# An antibody against a Rhizophagus SAM domain-containing protein

The target is a SAM domain-containing protein from the fungus Rhizophagus irregularis, possibly just one domain of it. Its site is mostly helical, joining residues near both ends of the chain. The binder is an antibody Fv with a heavy chain (HC) and a light chain (LC), each numbered sequentially.

Target: MDLRKHIESWTSKELASFLKRQKLQVLHLEANDFSILNNKRITGSSFLHISKDDLRRSGLELGPIIEIYSLKEKIVSVINRIETNPSAEYEKDIIYYISN

Starting binder: VH: EVQLVESGGGLVQPGGSLRLSCAASGYTASYAFINWVRQAPGKGLEWMGWISTSNGKTIYADSVKGRFTFSLDTSKSTAYLQMNSLRAEDTAVYYCARRDLLMMEEYWGQGTLVTVSS VL: DIQMTQSPSSLSASVGDRVTITCKASQNINKRLAWYQQKPGKAPKALIYSASLLYSGVPYRFSGSGSGTDFTLTISSLQPEDFATYYCQQDYKYPETFGQGTKVEIK

Predicted starting complex, target first:
């Protein structure tokens, strides 16, 4: 299962778990922000296509919107780079970049 | 709960072959890197390489390249290590470890002992 | 290949002591360093990734620091269950390599 399909298979609970791990590293989100995303049933598939306007309409404040959208763009960029150069060595290094 | 169980270890003569299994339970096949690591008796850890569950690509350490082959059976959630042309210095406990770099999770099996001796 | 050198090779400490283990890489590995704990007869357990980030479920008395070539694992208040051998590992460049280990004994 390639990286895109793997992330697209995430339930809203799995996506929330991923985002919470990013909170320990890079994201400055609060519990209410996760509640908002979960209540809107944002899955991995939804997340990869989400817009800033979608996030604003969900009820998130500007700070969380910017952080979540920036992370999504980073992940989409990583997926695209792997798909254009599918070396195993390159894939691991690029994925490691998401988590750091 | 995710568990990894290695099996297939045992006594083999130099020049012989052996296939190890690393069976996963508690989850379906997912996006990860299955690492093989060995530890000679009383010694430290040696990384042998990994196989990607996403595309089956492999990286081998030079010490095992050409003699060892990693493979997957995704229908059984099992990784395999085929060891050929075994030498006395291959005597070790062999571990498999599943690394998920997205979720930052890492699970290890209990290890299986391979002894290469006349 | 990148050599990982741990210091000390072994140490003895009392419960409650602050314990520091160092790991030196033979070349720059940025922050691509992990720490593992291994008890006799058991598989290694991952403690820290990316030099300083704890895996879920790892007690907060464990911490890591460093970047480049010099890295440190610290146990702020040693507990009886921390008797083990500790390994650092880099995954910056293939082959991935482990340090030789540091054995921590409880007095």
């Amino acid at each position: 299962m390639d990286l895109r399909k793997h992330i697209e298979s995430w339930t809203s609970k799995e996506l929330a778990s991923f985002l919470k791990r990013q909170k320990l590293q890079v994201l400055h989100l609060e519990a209410n922000d996760f509640s908002i995303l979960n209540n809107k049933r944002i899955t991995g598939s939804s997340f990869l296509h989400i817009s800033k306007d979608d996030l604003r309409r969900s009820g998130l404040e500007l700070g969380p919107i910017i952080e979540i959208y920036s992370l999504k763009e980073k992940i989409v960029s990583v997926i695209n780079r792997i798909e254009t150069n599918p070396s195993a060595e390159y894939e691991k290094d690029i994925i490691y970049y998401i988590s750091n | 709960e995710v568990q990894l169980v290695e099996s297939g270890g045992g006594l083999v003569q130099p020049g012989g072959s052996l296939r190890l299994s690393c069976a996963a339970s508690g989850y379906t096949a997912s996006y990860a890197f299955i690492n093989w690591v060995r530890q000679a008796p009383g010694k430290g850890l040696e990384w042998m390489g990994w196989i990607s569950t996403s595309n089956g690509k492999t990286i081998y350490a030079d010490s095992v390249k050409g003699r060892f082959t990693f493979s997957l059976d995704t229908s059984k959630s099992t990784a395999y290590l085929q060891m050929n042309s075994l030498r006395a210095e291959d005597t070790a406990v062999y571990y498999c470890a599943r690394r998920d770099l997205l979720m930052m999770e890492e699970y290890w099996g209990q290890g299986t002992l391979v002894t290469v001796s006349s | 290949d990148i050599q990982m050198t741990q210091s000390p090779s072994s140490l003895s400490a009392s419960v409650g002591d602050r314990v520091t283990i160092t790991c030196k890489a033979s070349q720059n590995i940025n922050k691509r360093l992990a720490w593992y704990q291994q008890k006799p007869g058991k598989a290694p357990k991952a403690l820290i990734y990316s030099a300083s980030l704890l895996y879920s479920g790892v007690p907060y008395r464990f911490s890591g620091s460093g970047s480049g070539t010099d890295f440190t694992l610290t146990i702020s208040s040693l507990q009886p269950e921390d008797f083990a051998t500790y390994y650092c590992q880099q995954d910056y460049k293939y082959p991935e390599t482990f340090g030789q280990g540091t054995k921590v004994e409880i007095k």

All structures and binding effects here are computed, not measured. Each design is built on and compared with the template, the best design so far.

## The heavy chain around target Glu91

The variant with proline in place of HC Ser52 is predicted to keep its affinity. Serine makes no steady contact; proline, along with HC Ile59, now packs against target Ala88. This brings no clear benefit, and serine stays.

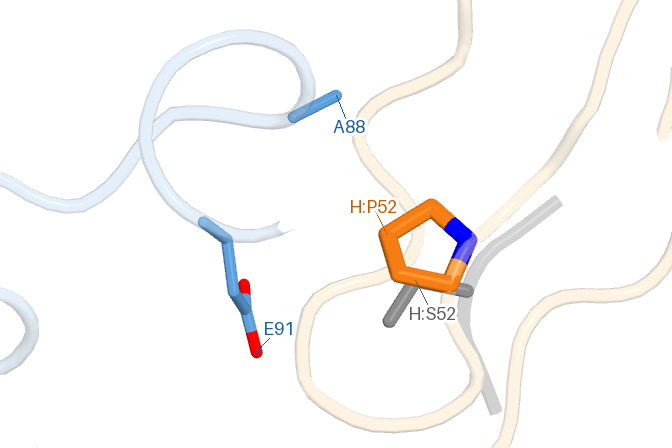
Proline in place of HC Ser52 near target Ala88 and Glu91, with the old side chain gray, the new orange and the target blue. Each close-up shows one of several predicted models, with close polar atoms joined by dashes; a bond that most other predictions lack is treated as absent in the text.

Introduced into the template, phenylalanine in place of HC Tyr31 produces a large loss in predicted binding. Tyrosine packs against target Asp2, Leu3, His6, Glu91 and Ile95 and hydrogen-bonds to Glu91. The variant cannot be placed reliably. Only a hydroxyl is removed, suggesting that its hydrogen bond is important.

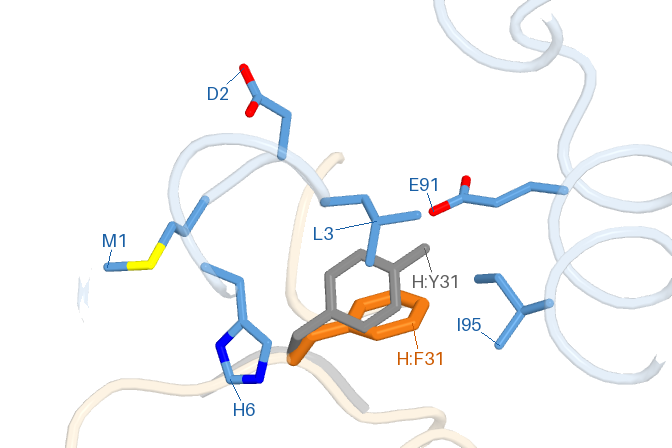
Phenylalanine in place of HC Tyr31, overlaid on the template's pose, with target Leu3, His6, Glu91 and Ile95.

## CDR-H3 and the area around target Lys92

With arginine in place of HC Ser54 and valine in place of HC Arg99, the modelled complex weakens sharply. In the template, Ser54 hydrogen-bonds to target Glu91 and Arg99 lies near target Lys92. No dependable pose emerges, and either substitution could be responsible.

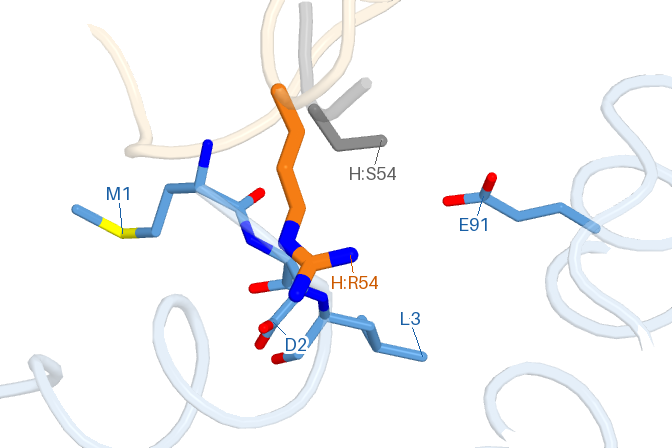
Arginine in place of HC Ser54, overlaid on the template's pose, with target Met1, Asp2, Leu3 and Glu91.

The variant with only leucine in place of HC Arg99 loses predicted affinity. Removing a positive charge beside target Lys92 looks attractive, but leucine merely grazes Lys92 and Tyr96. Arginine may support the surrounding loops, though the contacts do not show this.

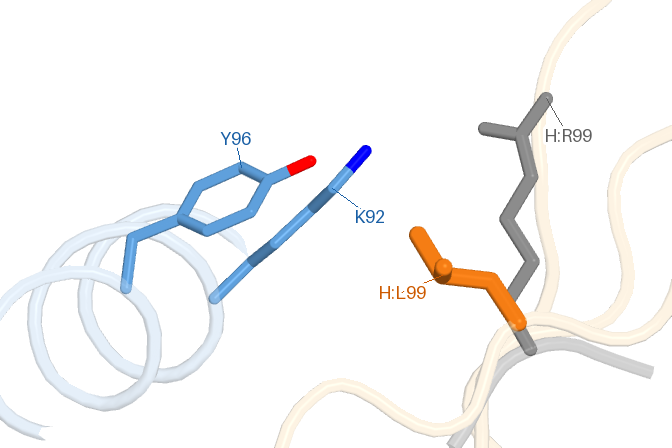
Leucine in place of HC Arg99, with target Lys92 and Tyr96.

Isoleucine in place of HC Leu102 produces a loss in predicted binding. Both pack against target Leu3, Trp10, Phe18 and Ile95, so the contacts leave the loss unexplained. Branching nearer the backbone may suit this hydrophobic patch less well.

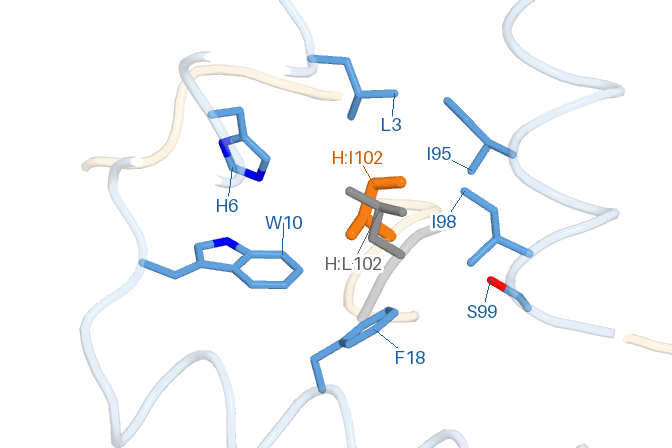
Isoleucine in place of HC Leu102, with target Leu3, Trp10, Phe18 and Ile95.

Owing to tyrosine in place of LC Arg32 and lysine in place of LC Glu96, the computed complex weakens greatly. Arg32 forms a salt bridge with target Asp93 and packs on Tyr96, while Glu96 pairs with target Lys92. The variant has no reliable pose. Lost charge pairing, and possibly repulsion between lysines, could explain this.

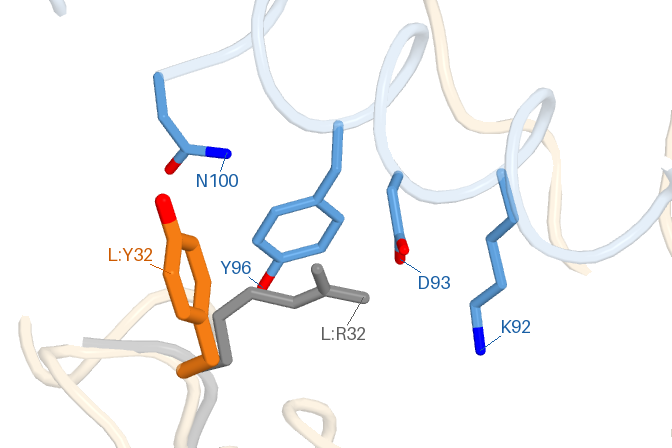
Tyrosine in place of LC Arg32, overlaid on the template's pose, with target Lys92, Asp93 and Tyr96.

## CDR-H2 and its neighbours

The variant with tyrosine in place of HC Asn55 and glycine in place of LC Leu53 gains predicted affinity and becomes the template. Asparagine hydrogen-bonds to target Glu91; the larger tyrosine packs against Asp2, Leu3, Ile82 and Glu91 and bonds to the Leu3 backbone. HC Ser52 now bonds to Glu91, while HC Ser54 switches to the target Met1 backbone. LC position 53 makes no steady contact either way, so tyrosine is the likelier contributor, although it is not tested alone.

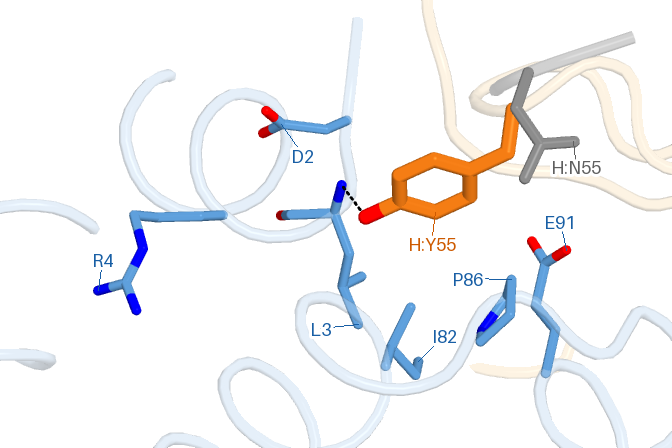
Tyrosine in place of HC Asn55, with target Asp2, Leu3, Ile82 and Glu91.

Introduced into this template, asparagine in place of HC Tyr55 and leucine in place of LC Glu96 produce a large loss in predicted binding. The aromatic ring and a charged partner for target Lys92 both disappear, and the pose becomes uncertain. Since the starting binder tolerates Asn55, suspicion falls more on losing Glu96.

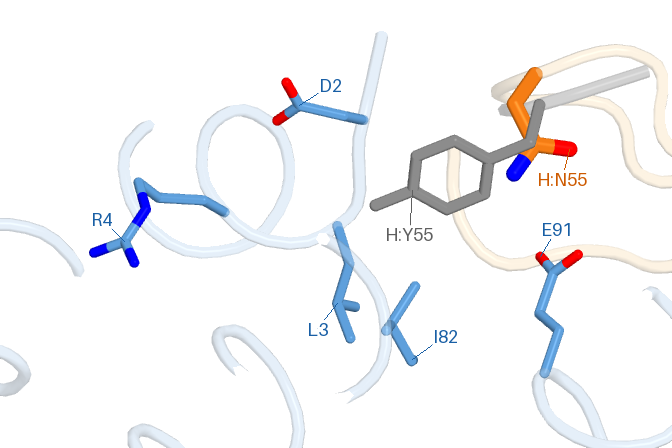
Asparagine in place of HC Tyr55, overlaid on the template's pose, with target Asp2, Leu3, Ile82 and Glu91.

## Both chains around target Tyr96 and Arg21

With tryptophan in place of HC Phe33 and methionine in place of LC Arg32, the modelled complex weakens severely and has no trustworthy pose. Phe33 packs against target Glu91 and Lys92, where tryptophan may be too bulky, and methionine cannot replace the salt bridge to target Asp93. The effects cannot be separated.

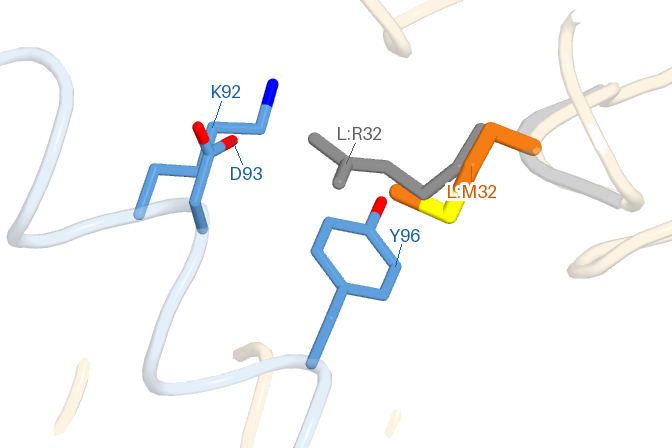
Methionine in place of LC Arg32, overlaid on the template's pose, with target Lys92, Asp93 and Tyr96.

The variant with phenylalanine in place of HC Met103 and glutamate in place of LC Asp91 loses much of its predicted affinity. Phenylalanine keeps methionine's contacts with target Trp10, Phe18 and the backbone-mediated bond to Arg21, adding packing on Ser17 and Arg21. Glutamate, however, gives up aspartate's salt bridge to target Lys92 and hydrogen bond to Tyr96, and several CDR-H2 hydrogen bonds also vanish. Side-chain length may matter here as much as charge, though neither substitution is isolated.

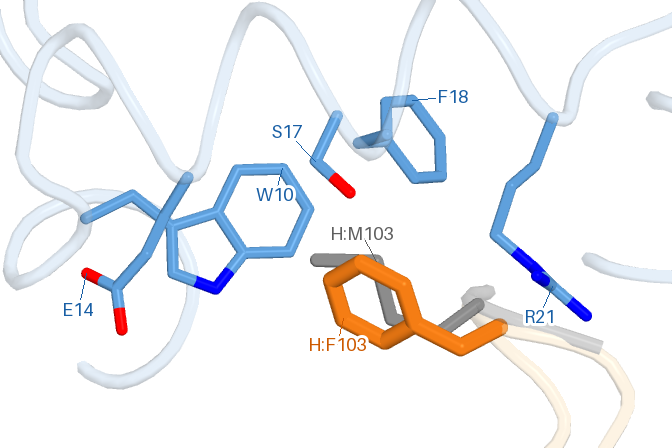
Phenylalanine in place of HC Met103, with target Trp10, Ser17, Phe18 and Arg21.

Alanine in place of HC Met104 produces a gain in predicted binding and is carried forward. Methionine only brushes target Arg21 and Ser99, whereas alanine packs against Arg21. Elsewhere, HC Lys57 gains bonds to target Asn85 and the Pro86 backbone, while other CDR-H2 packing is lost. The smaller residue may let the binder settle more comfortably.

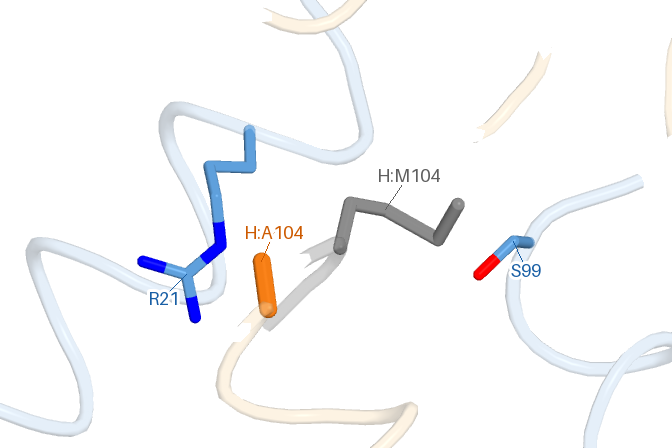
Alanine in place of HC Met104, with target Arg21 and Ser99.

With serine in place of LC Tyr92, the computed complex holds about as before. Neither residue steadily touches the target, which probably explains the indifference. The template keeps tyrosine.

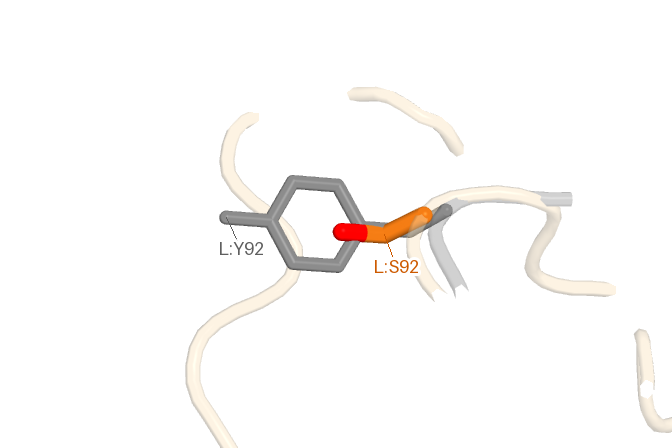
Serine in place of LC Tyr92, with no target residue close enough to draw.

The variant with valine in place of HC Leu101 suffers a large drop in predicted affinity. Leucine packs against target Lys92, Ile95 and Tyr96; the shorter valine no longer reaches Lys92. Hydrophobicity without that reach appears insufficient.

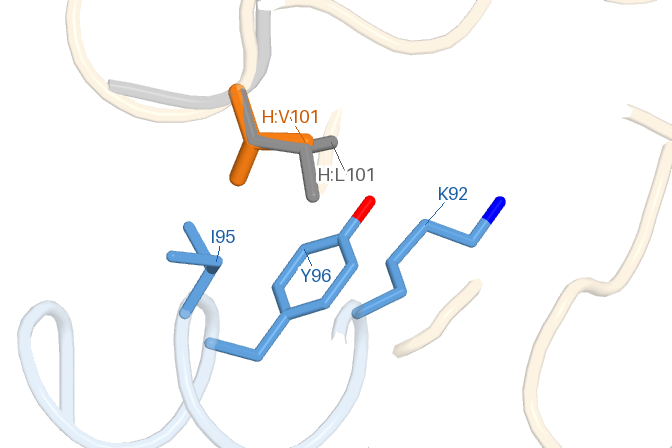
Valine in place of HC Leu101, with target Lys92, Ile95 and Tyr96.

## The second CDR loops

Leucine in place of HC Ser52 produces a gain in predicted binding and enters the template. Serine's hydrogen bond to target Glu91 gives way to packing, and HC Lys57 forms a salt bridge with Glu91, although HC Ser54 and Tyr55 lose their bonds to the target backbone. Leucine may help by covering the glutamate's aliphatic stem while lysine satisfies its charge. Proline, on an earlier template, packed on target Ala88 instead.

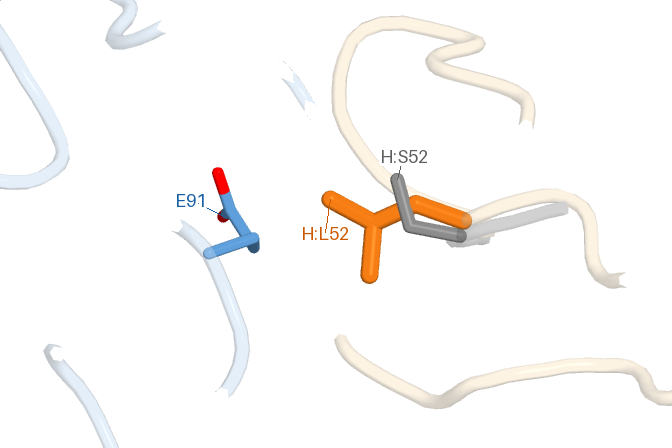
Leucine in place of HC Ser52, with target Glu91.

With methionine in place of LC Ser50, the modelled complex is about as strong as before. Serine scarcely reaches target Tyr96 and methionine packs against it, but without a clear return. Serine stays.

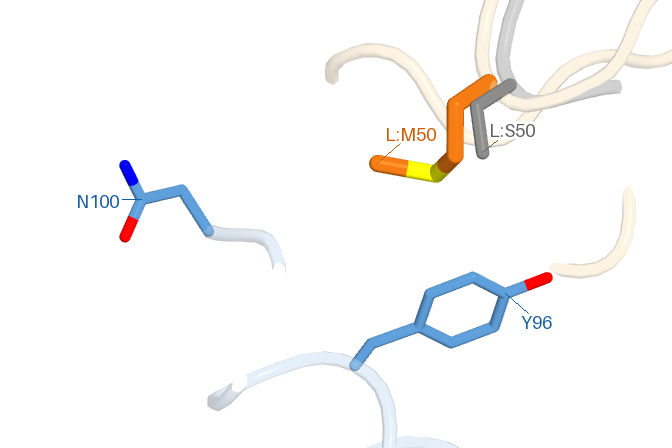
Methionine in place of LC Ser50, with target Tyr96 and Asn100.

## The whole interface

The best design carries HC Leu52, Tyr55 and Ala104 with LC Gly53. It is predicted to bind far better than the starting binder, with a confidently modelled interface.

Final binder: VH: EVQLVESGGGLVQPGGSLRLSCAASGYTASYAFINWVRQAPGKGLEWMGWILTSYGKTIYADSVKGRFTFSLDTSKSTAYLQMNSLRAEDTAVYYCARRDLLMAEEYWGQGTLVTVSS VL: DIQMTQSPSSLSASVGDRVTITCKASQNINKRLAWYQQKPGKAPKALIYSASGLYSGVPYRFSGSGSGTDFTLTISSLQPEDFATYYCQQDYKYPETFGQGTKVEIK

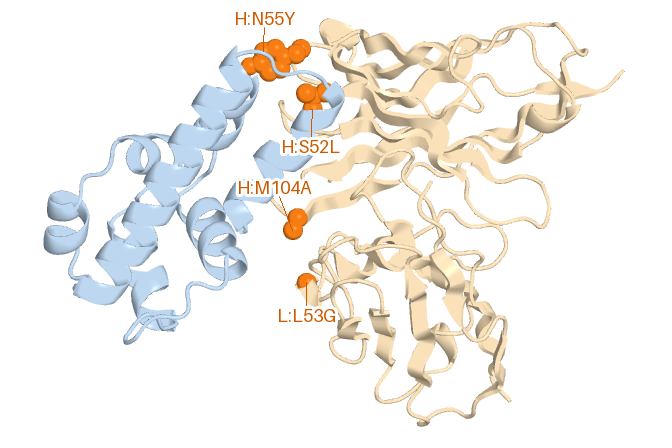
The final complex, target pale blue and binder pale orange, with side chains that differ from the start as orange spheres.

The predictions favor a binder that combines polar pairing with closely fitted packing. Around target Glu91, they favor hydrogen-bonding tyrosine at HC 31 and leucine at HC 52, with HC Lys57 supplying a counter-charge and probably tyrosine at HC 55 covering target Ile82. The hydrophobic surface around target Trp10, Phe18, Ile95 and Tyr96 prefers leucines at HC 101 and 102, and target Arg21 suits a small residue at HC 104.

Target Lys92 appears to want LC Asp91 and Glu96, and target Asp93 wants LC Arg32, although this evidence comes from paired substitutions. The predictions argue against disturbing those salt bridges, putting beta-branched residues in place of the CDR-H3 leucines, or making HC Arg99 hydrophobic merely because it sits near a like charge.